# Design review: a minibinder for SsrA-binding protein

The target is SsrA-binding protein from Verrucomicrobiota.

Target sequence: MERDLVVNRRARRDYHILKTLEAGIVLLGSEVKSLKAGKGSLEGAFAKIENGEAFLYQMNISPYEKAASYALRDPKAPRKLLLHKKEIGELAGTISRQGKTIVPLKLYFRRGKIKVLLGIASGKSKADKREKIKEQETQREISRILKQRR

Starting binder: DSSEVVKDVTASQTDDDYSQEDTLYKSGRAVVTFYNPDDSVAKRFEYDGADPSTSILTADDNGDGTFDIYLSDPNDYRKKEKIATYDINDQ

Predicted starting complex, target first:
Amino acid sequence: MERDLVVNRRARRDYHILKTLEAGIVLLGSEVKSLKAGKGSLEGAFAKIENGEAFLYQMNISPYEKAASYALRDPKAPRKLLLHKKEIGELAGTISRQGKTIVPLKLYFRRGKIKVLLGIASGKSKADKREKIKEQETQREISRILKQRR
Amino acid sequence: DSSEVVKDVTASQTDDDYSQEDTLYKSGRAVVTFYNPDDSVAKRFEYDGADPSTSILTADDNGDGTFDIYLSDPNDYRKKEKIATYDINDQ
Repeated sequence: MERDLVVNRRARRDYHILKTLEAGIVLLGSEVKSLKAGKGSLEGAFAKIENGEAFLYQMNISPYEKAASYALRDPKAPRKLLLHKKEIGELAGTISRQGKTIVPLKLYFRRGKIKVLLGIASGKSKADKREKIKEQETQREISRILKQRR
Repeated sequence: DSSEVVKDVTASQTDDDYSQEDTLYKSGRAVVTFYNPDDSVAKRFEYDGADPSTSILTADDNGDGTFDIYLSDPNDYRKKEKIATYDINDQ
């Protein structure tokens, strides 16, 4: 069954998500342990198609403290995404022709395997982003700030 | 030589739910295991000559039931060397 490991909290605030696509991901065993321990972040992450391959940039996976140094890599190392070649071609065309970007929406377990949900996305205008953030802040301030702030 | 595992890698393909697990040993021996969707072993491939200080194993799905296996730099996947192709249906 599906279980979320990392959710990109800002993606839907910052982008209109036009389409989603599931990808596999190449991970070190130490990184899987870190993700299960809640040590992953997709904030600021993006994907690109380069030379017929898909890569996820700026995902942070904090090191699992008990892993030996040889079992680690840079917490923000680029990670290879696994897609069928036809999917890579479609994404490359969409990005090139339409100026879209690819953002990771979440990492999750599906049938015991770690997958990445990618969103093909267009940026929201600055006015739209200010309006939505302002609404969220206003609602929180009126309704819940007194309970959440100590 | 050394049966000490110095690095492992996991990956899952998007369709058919095939997955792989790669194990690199201090000796330079590398083992790639592909798993069926029910987690039974579909194929195991061994390679000798990997440098675990600078490499991981990766597999690229060609979309026709074959996979290309590479020794890859974990920090720059464009630095890779193809070492095998295997057909998951030639079991």

None of these binders has been made or assayed, and all structures and binding effects are computed predictions.

## 1. D60→A and P74→I

With D60→A in strand 5 and P74→I in a loop, the variant scores level with its parent, the starting design. A60 gives up a salt bridge to target K80 but escapes the like charge of target E53. I74 keeps the backbone hydrogen bond to target R73 and adds packing against that residue and target L28. Gains and losses may cancel, and neither mutation is kept.

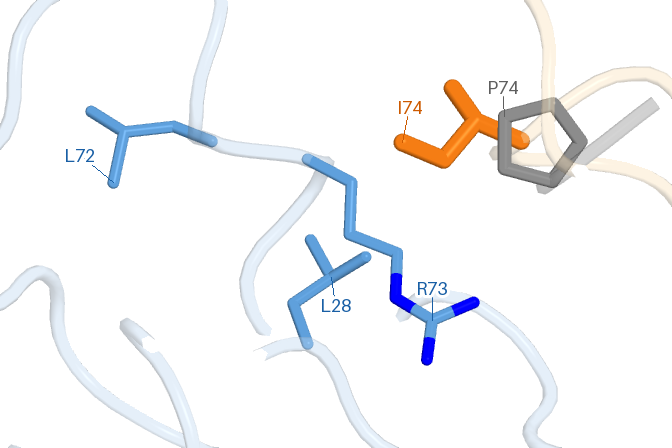
P74→I beside target L28, L72 and R73, with the old side chain gray, the new one orange and target residues blue. Dashes in these pictures mark polar contacts in a single prediction; the text follows the consensus of the predictions, so the two can differ.

## 2. Y77→D

The loop mutation Y77→D makes predicted affinity fall sharply. In the parent, Y77 lies against target F55, R79 and K80 and hydrogen-bonds to target R73. The variant cannot be placed reliably on the target, so its contacts are unknown. A short, charged aspartate plausibly replaces too little of the ring's packing. The parent stands.

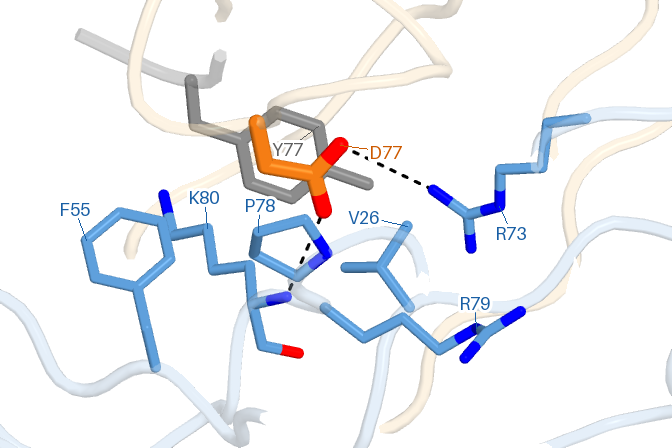
Y77→D with target V26, F55, R73, P78, R79 and K80.

## 3. K7→Q and A11→L

Together, K7→Q and A11→L in strand 1 score far below the parent and are dropped. Binder K7 originally rests on target L28, and binder A11 on target V26, but the variant yields no trustworthy binding geometry. Leucine may be too large for alanine's place, although this pair alone cannot show which mutation is responsible.

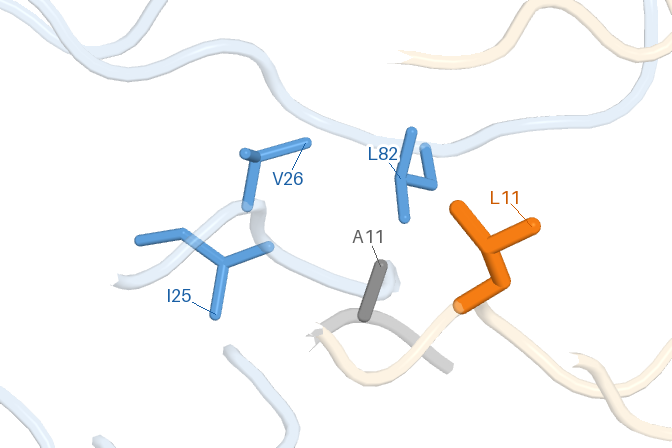
A11→L near target I25, V26 and L82.

## 4. E4→L and D8→E

The variant carrying E4→L in a loop and D8→E in strand 1 underperforms in silico. In the parent, E4 only grazes target Y70, whereas D8 hydrogen-bonds to the backbone of target G29. Neither replacement holds a lasting contact. The binder shifts, and its T10 loses backbone pairing with target L27. Disturbed strand pairing probably explains the decline, and both mutations are discarded.

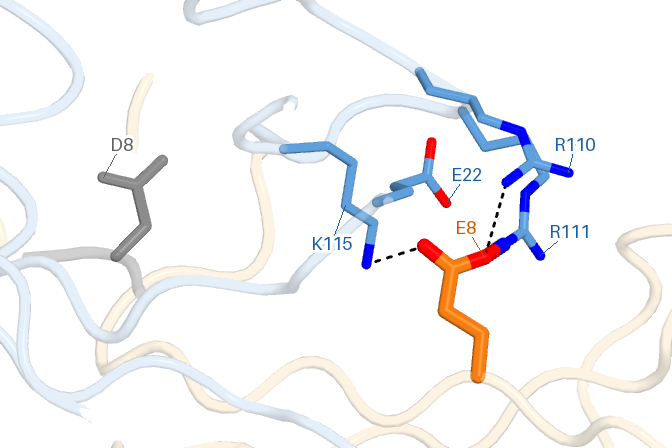
D8→E, with the old binder laid onto the new pose, and target E22, R110, R111 and K115.

## 5. P74→E

Predicted affinity is essentially unchanged by the loop mutation P74→E. Both residues hydrogen-bond to target R73 through their backbone, and the new carboxylate forms no salt bridge with that arginine. An opposite charge nearby seems to offer little unless it engages its partner. The parent keeps P74.

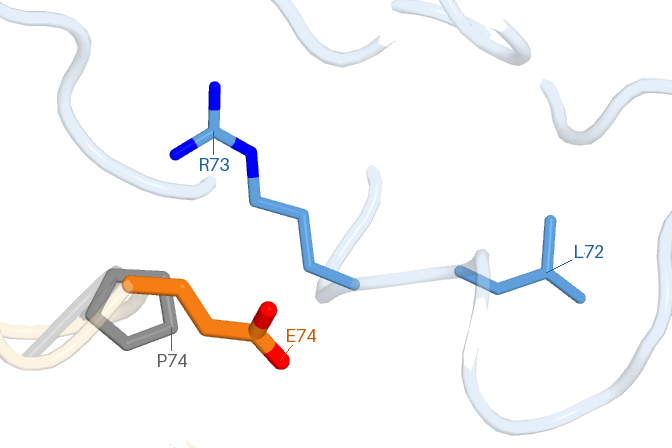
P74→E next to target L72 and R73.

## 6. E4→D and S19→F

Combining E4→D in the N-terminal loop with S19→F in strand 2 scores about the same as the parent. The shorter D4 loses a marginal contact with target Y70, while F19 leans on target K113 just as serine does. The ring finds no additional partner, which may be why its bulk brings no evident benefit. Neither mutation is retained.

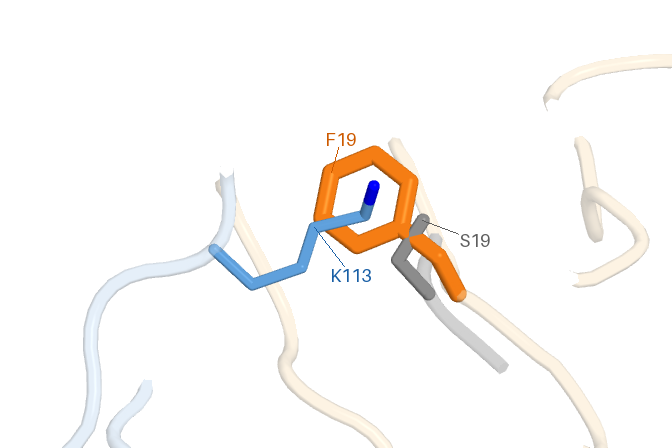
S19→F beside target K113.

## 7. T10→Y and Q13→Y

With T10→Y in strand 1 and Q13→Y in the following loop, the variant outperforms the parent in silico. Y10 preserves backbone pairing with target L27 and reaches target V32. Y13 preserves its backbone hydrogen bond to target K115 and settles against target L82. Binder D17 also gains a salt bridge to target K115, though near the like charge of target E22.

Covering aliphatic side chains with rings while keeping these backbone bonds is a likely source of the gain, but neither tyrosine can be credited alone. This variant becomes the parent.

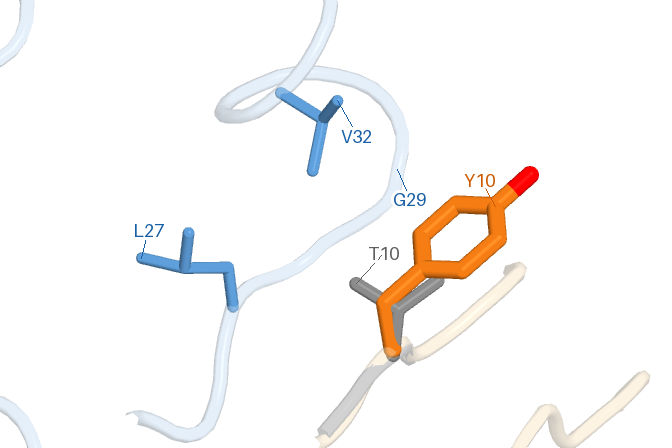
T10→Y with target L27, G29 and V32.

## 8. Y77→E

The loop mutation Y77→E scores on a par with the new parent. Glutamate gives up the ring's contacts with target F55 and R79, but touches target V26 and K80, hydrogen-bonds to the latter's backbone and forms a salt bridge with target R73. Binder R78 meanwhile engages target F55 and Y57. These contacts appear to compensate, so charge alone is unlikely to explain the aspartate result in variant 2, which also has a different parent. Y77 stays.

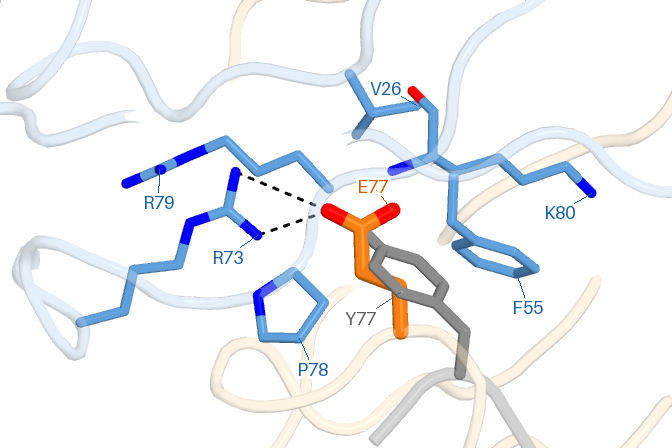
Y77→E among target V26, F55, R73, P78, R79 and K80.

## 9. Y77→P

Predicted affinity rises with Y77→P at the same loop position. Proline keeps the contact with target F55 and meets target P78, while tyrosine's contacts with target R73, R79 and K80 disappear. Binder R78 now lies against target F55 and forms a salt bridge with target E50. Proline restricts the backbone and may hold the loop in a shape that presents both binder residues well. P77 is carried forward.

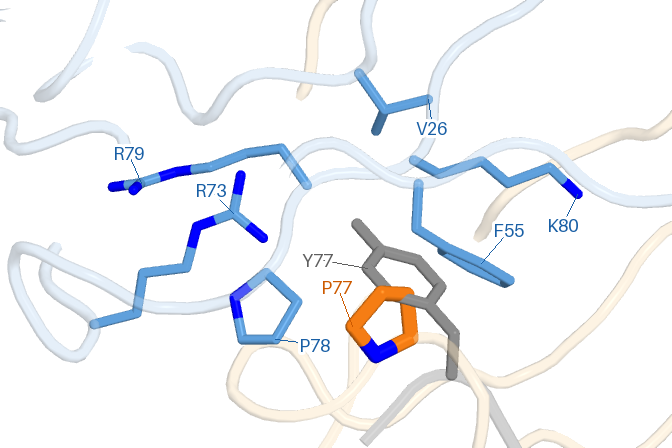
Y77→P among target V26, F55, R73, P78, R79 and K80.

## 10. Y13→F and P74→I

The loop mutations Y13→F and P74→I together score above the parent, and both are adopted. F13 reproduces tyrosine's contacts with target L82 and K115. I74 retains proline's packing and backbone bond with target R73 and extends to target L28, a natural partner for a branched hydrocarbon. That added contact is a tempting explanation, but P74→I is not isolated here and brings no net gain alongside D60→A in variant 1.

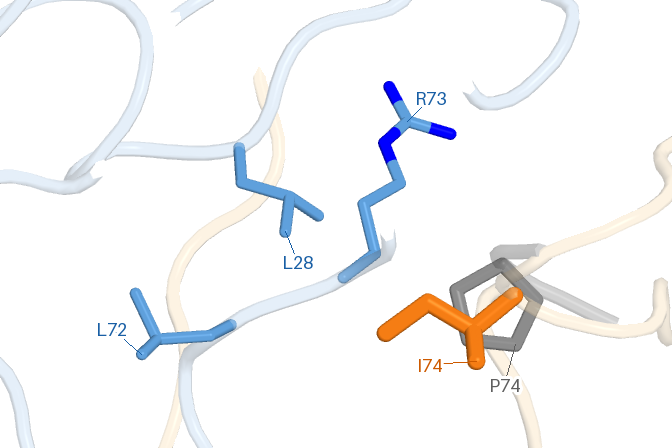
P74→I with target L28, L72 and R73.

## 11. K7→R

In strand 1, K7→R underperforms in silico and is set aside. Arginine, like lysine, lies along target L28 and hydrogen-bonds to the backbone of target Y70. The contacts do not explain the decline.

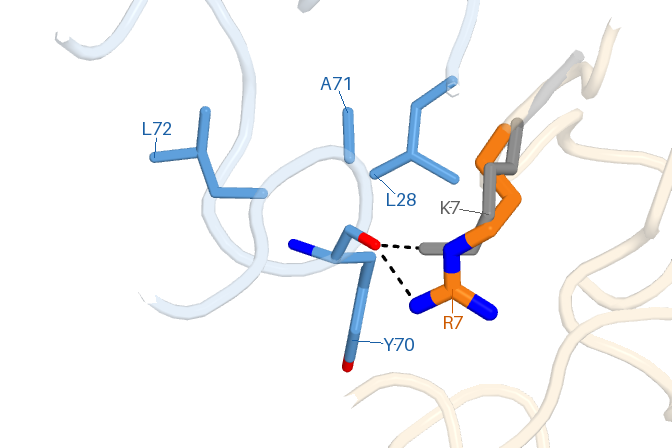
K7→R near target L28, Y70, A71 and L72.

## 12. K7→Q

At the same position, K7→Q leaves predicted affinity about where it is. Glutamine maintains the contact with target L28 but lacks the bond to the backbone of target Y70, which therefore seems dispensable. This points toward A11→L as the main liability in variant 3, with the caveat that the parents differ. K7 remains.

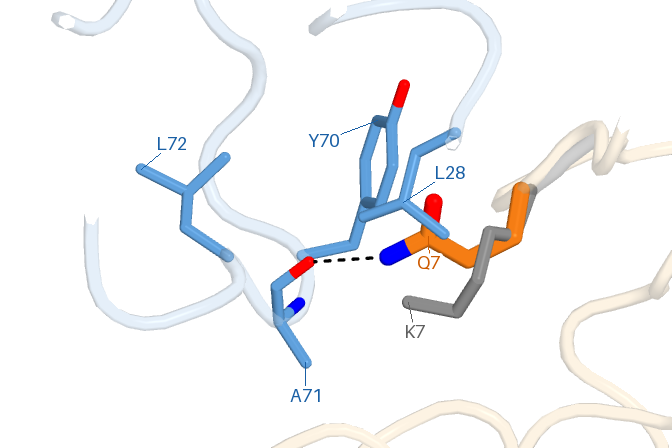
K7→Q near target L28, Y70, A71 and L72.

## 13. F13→Y and K80→R

Pairing the loop reversion F13→Y with K80→R in binder strand 7 roughly ties with the parent. Either ring at position 13 contacts target L82, suggesting that the hydroxyl matters little. Binder R80 keeps the salt bridge to target E53 and adds some packing there, but still sits close to the positive charge of target K80. The charge pattern is the same, and neither mutation is taken up.

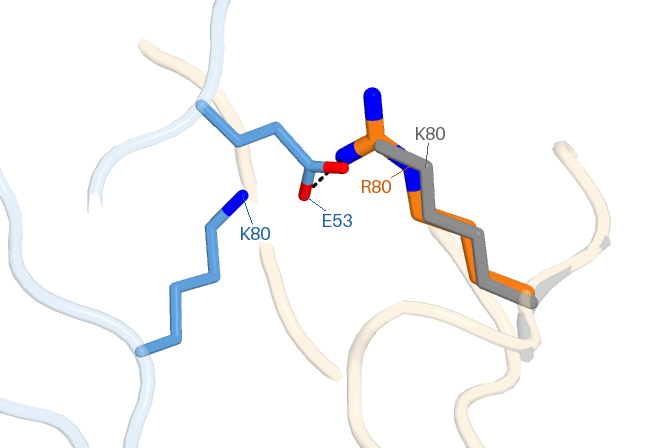
Binder K80→R beside target E53 and target K80.

## 14. V6→L and S12→V

Predicted affinity falls steeply when strand 1 takes V6→L and S12→V. L6 loses valine's contact with target Y70. V12 still touches target K113 but lacks serine's hydrogen bond to the backbone of target I114. The binder slides, separating its K7 from target L28 and Y70 and its Y10 from target G29. Extra bulk, the missing hydroxyl or both could unseat the strand. The parent is retained.

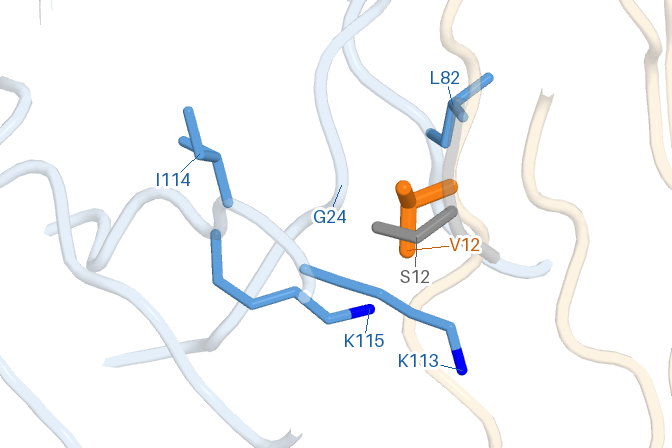
S12→V with target G24, L82, K113, I114 and K115.

## 15. T14→Y and D16→W

The variant with T14→Y and D16→W, in the loop after strand 1, scores far below the parent and is rejected. The parent's T14 nestles against target A23 and L83 and hydrogen-bonds to target H84, while its D16 has no consistent partner. The variant docks differently, with Y14 disengaged and W16 against target G29. Tyrosine may not fit threonine's niche, or tryptophan may favor the other arrangement.

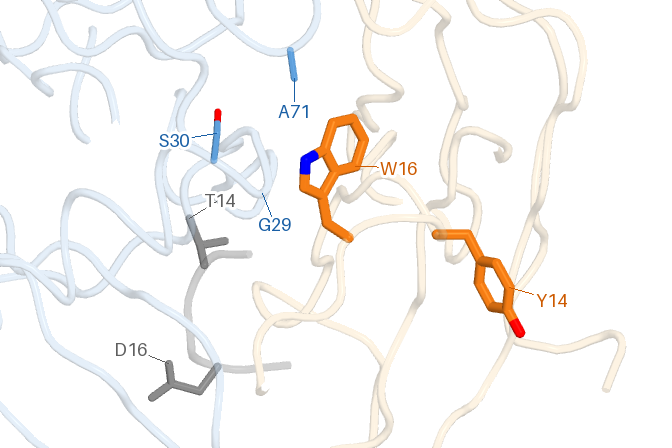
T14→Y and D16→W, with the old binder laid onto the new pose, and target G29, S30 and A71.

## 16. Y10→F

In strand 1, Y10→F performs much like the parent in silico. Both residues pair with the backbone of target L27 and, in this background, lie over target G29. The hydroxyl appears unnecessary, and Y10 stays in place.

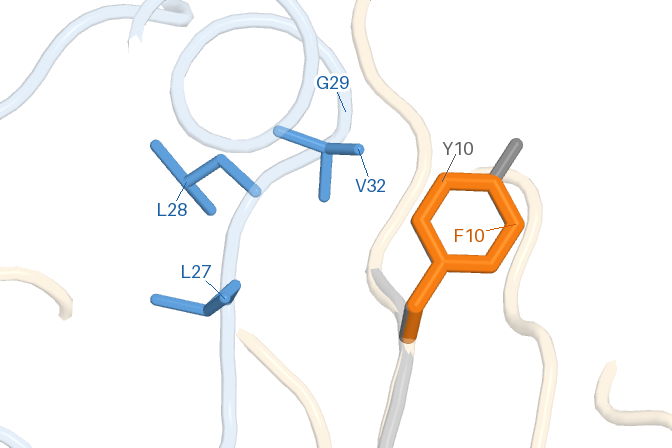
Y10→F with target L27, L28, G29 and V32.

## The final design and what the target wants

The best design is variant 10, which carries T10→Y, Q13→F, P74→I and Y77→P and far outperforms the starting binder in silico.

Final binder: DSSEVVKDVYASFTDDDYSQEDTLYKSGRAVVTFYNPDDSVAKRFEYDGADPSTSILTADDNGDGTFDIYLSDINDPRKKEKIATYDINDQ

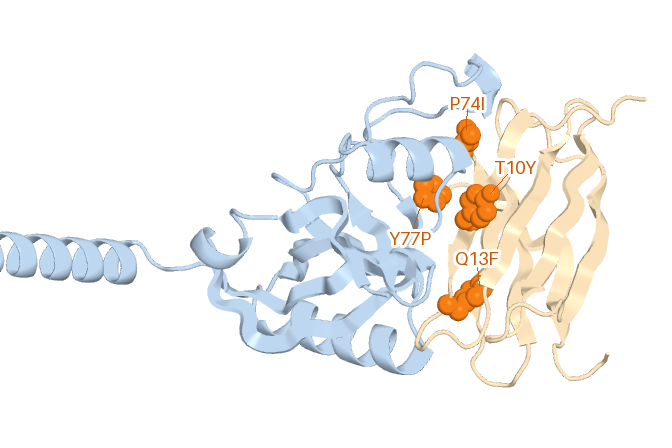
The final complex, with the target pale blue, the binder pale orange and side chains that differ from the start as orange spheres.

The predictions favor a binder whose first strand pairs with the target backbone, through binder positions 8 and 10 to target G29 and L27. They favor aromatic rings at binder positions 10 and 13, over target G29 and L82, with little apparent difference between tyrosine and phenylalanine.

On the binder's other main contact loop, the favored combination is a branched hydrophobe at 74 against target L28 and R73, and proline at 77 against target F55 and P78, supported by binder R78. The best model also retains salt bridges from binder D39, D60 and K80 to target K113, K80 and E53, respectively, although their individual value is not established.

The predictions argue for keeping binder V6, D8, A11, S12 and T14 compact, since every paired mutation that enlarges one of them scores lower and moves or unsettles the modelled pose. Position 7 accepts lysine or glutamine. The single mutations that the predictions disfavor are arginine at 7 and, much more strongly, aspartate at 77.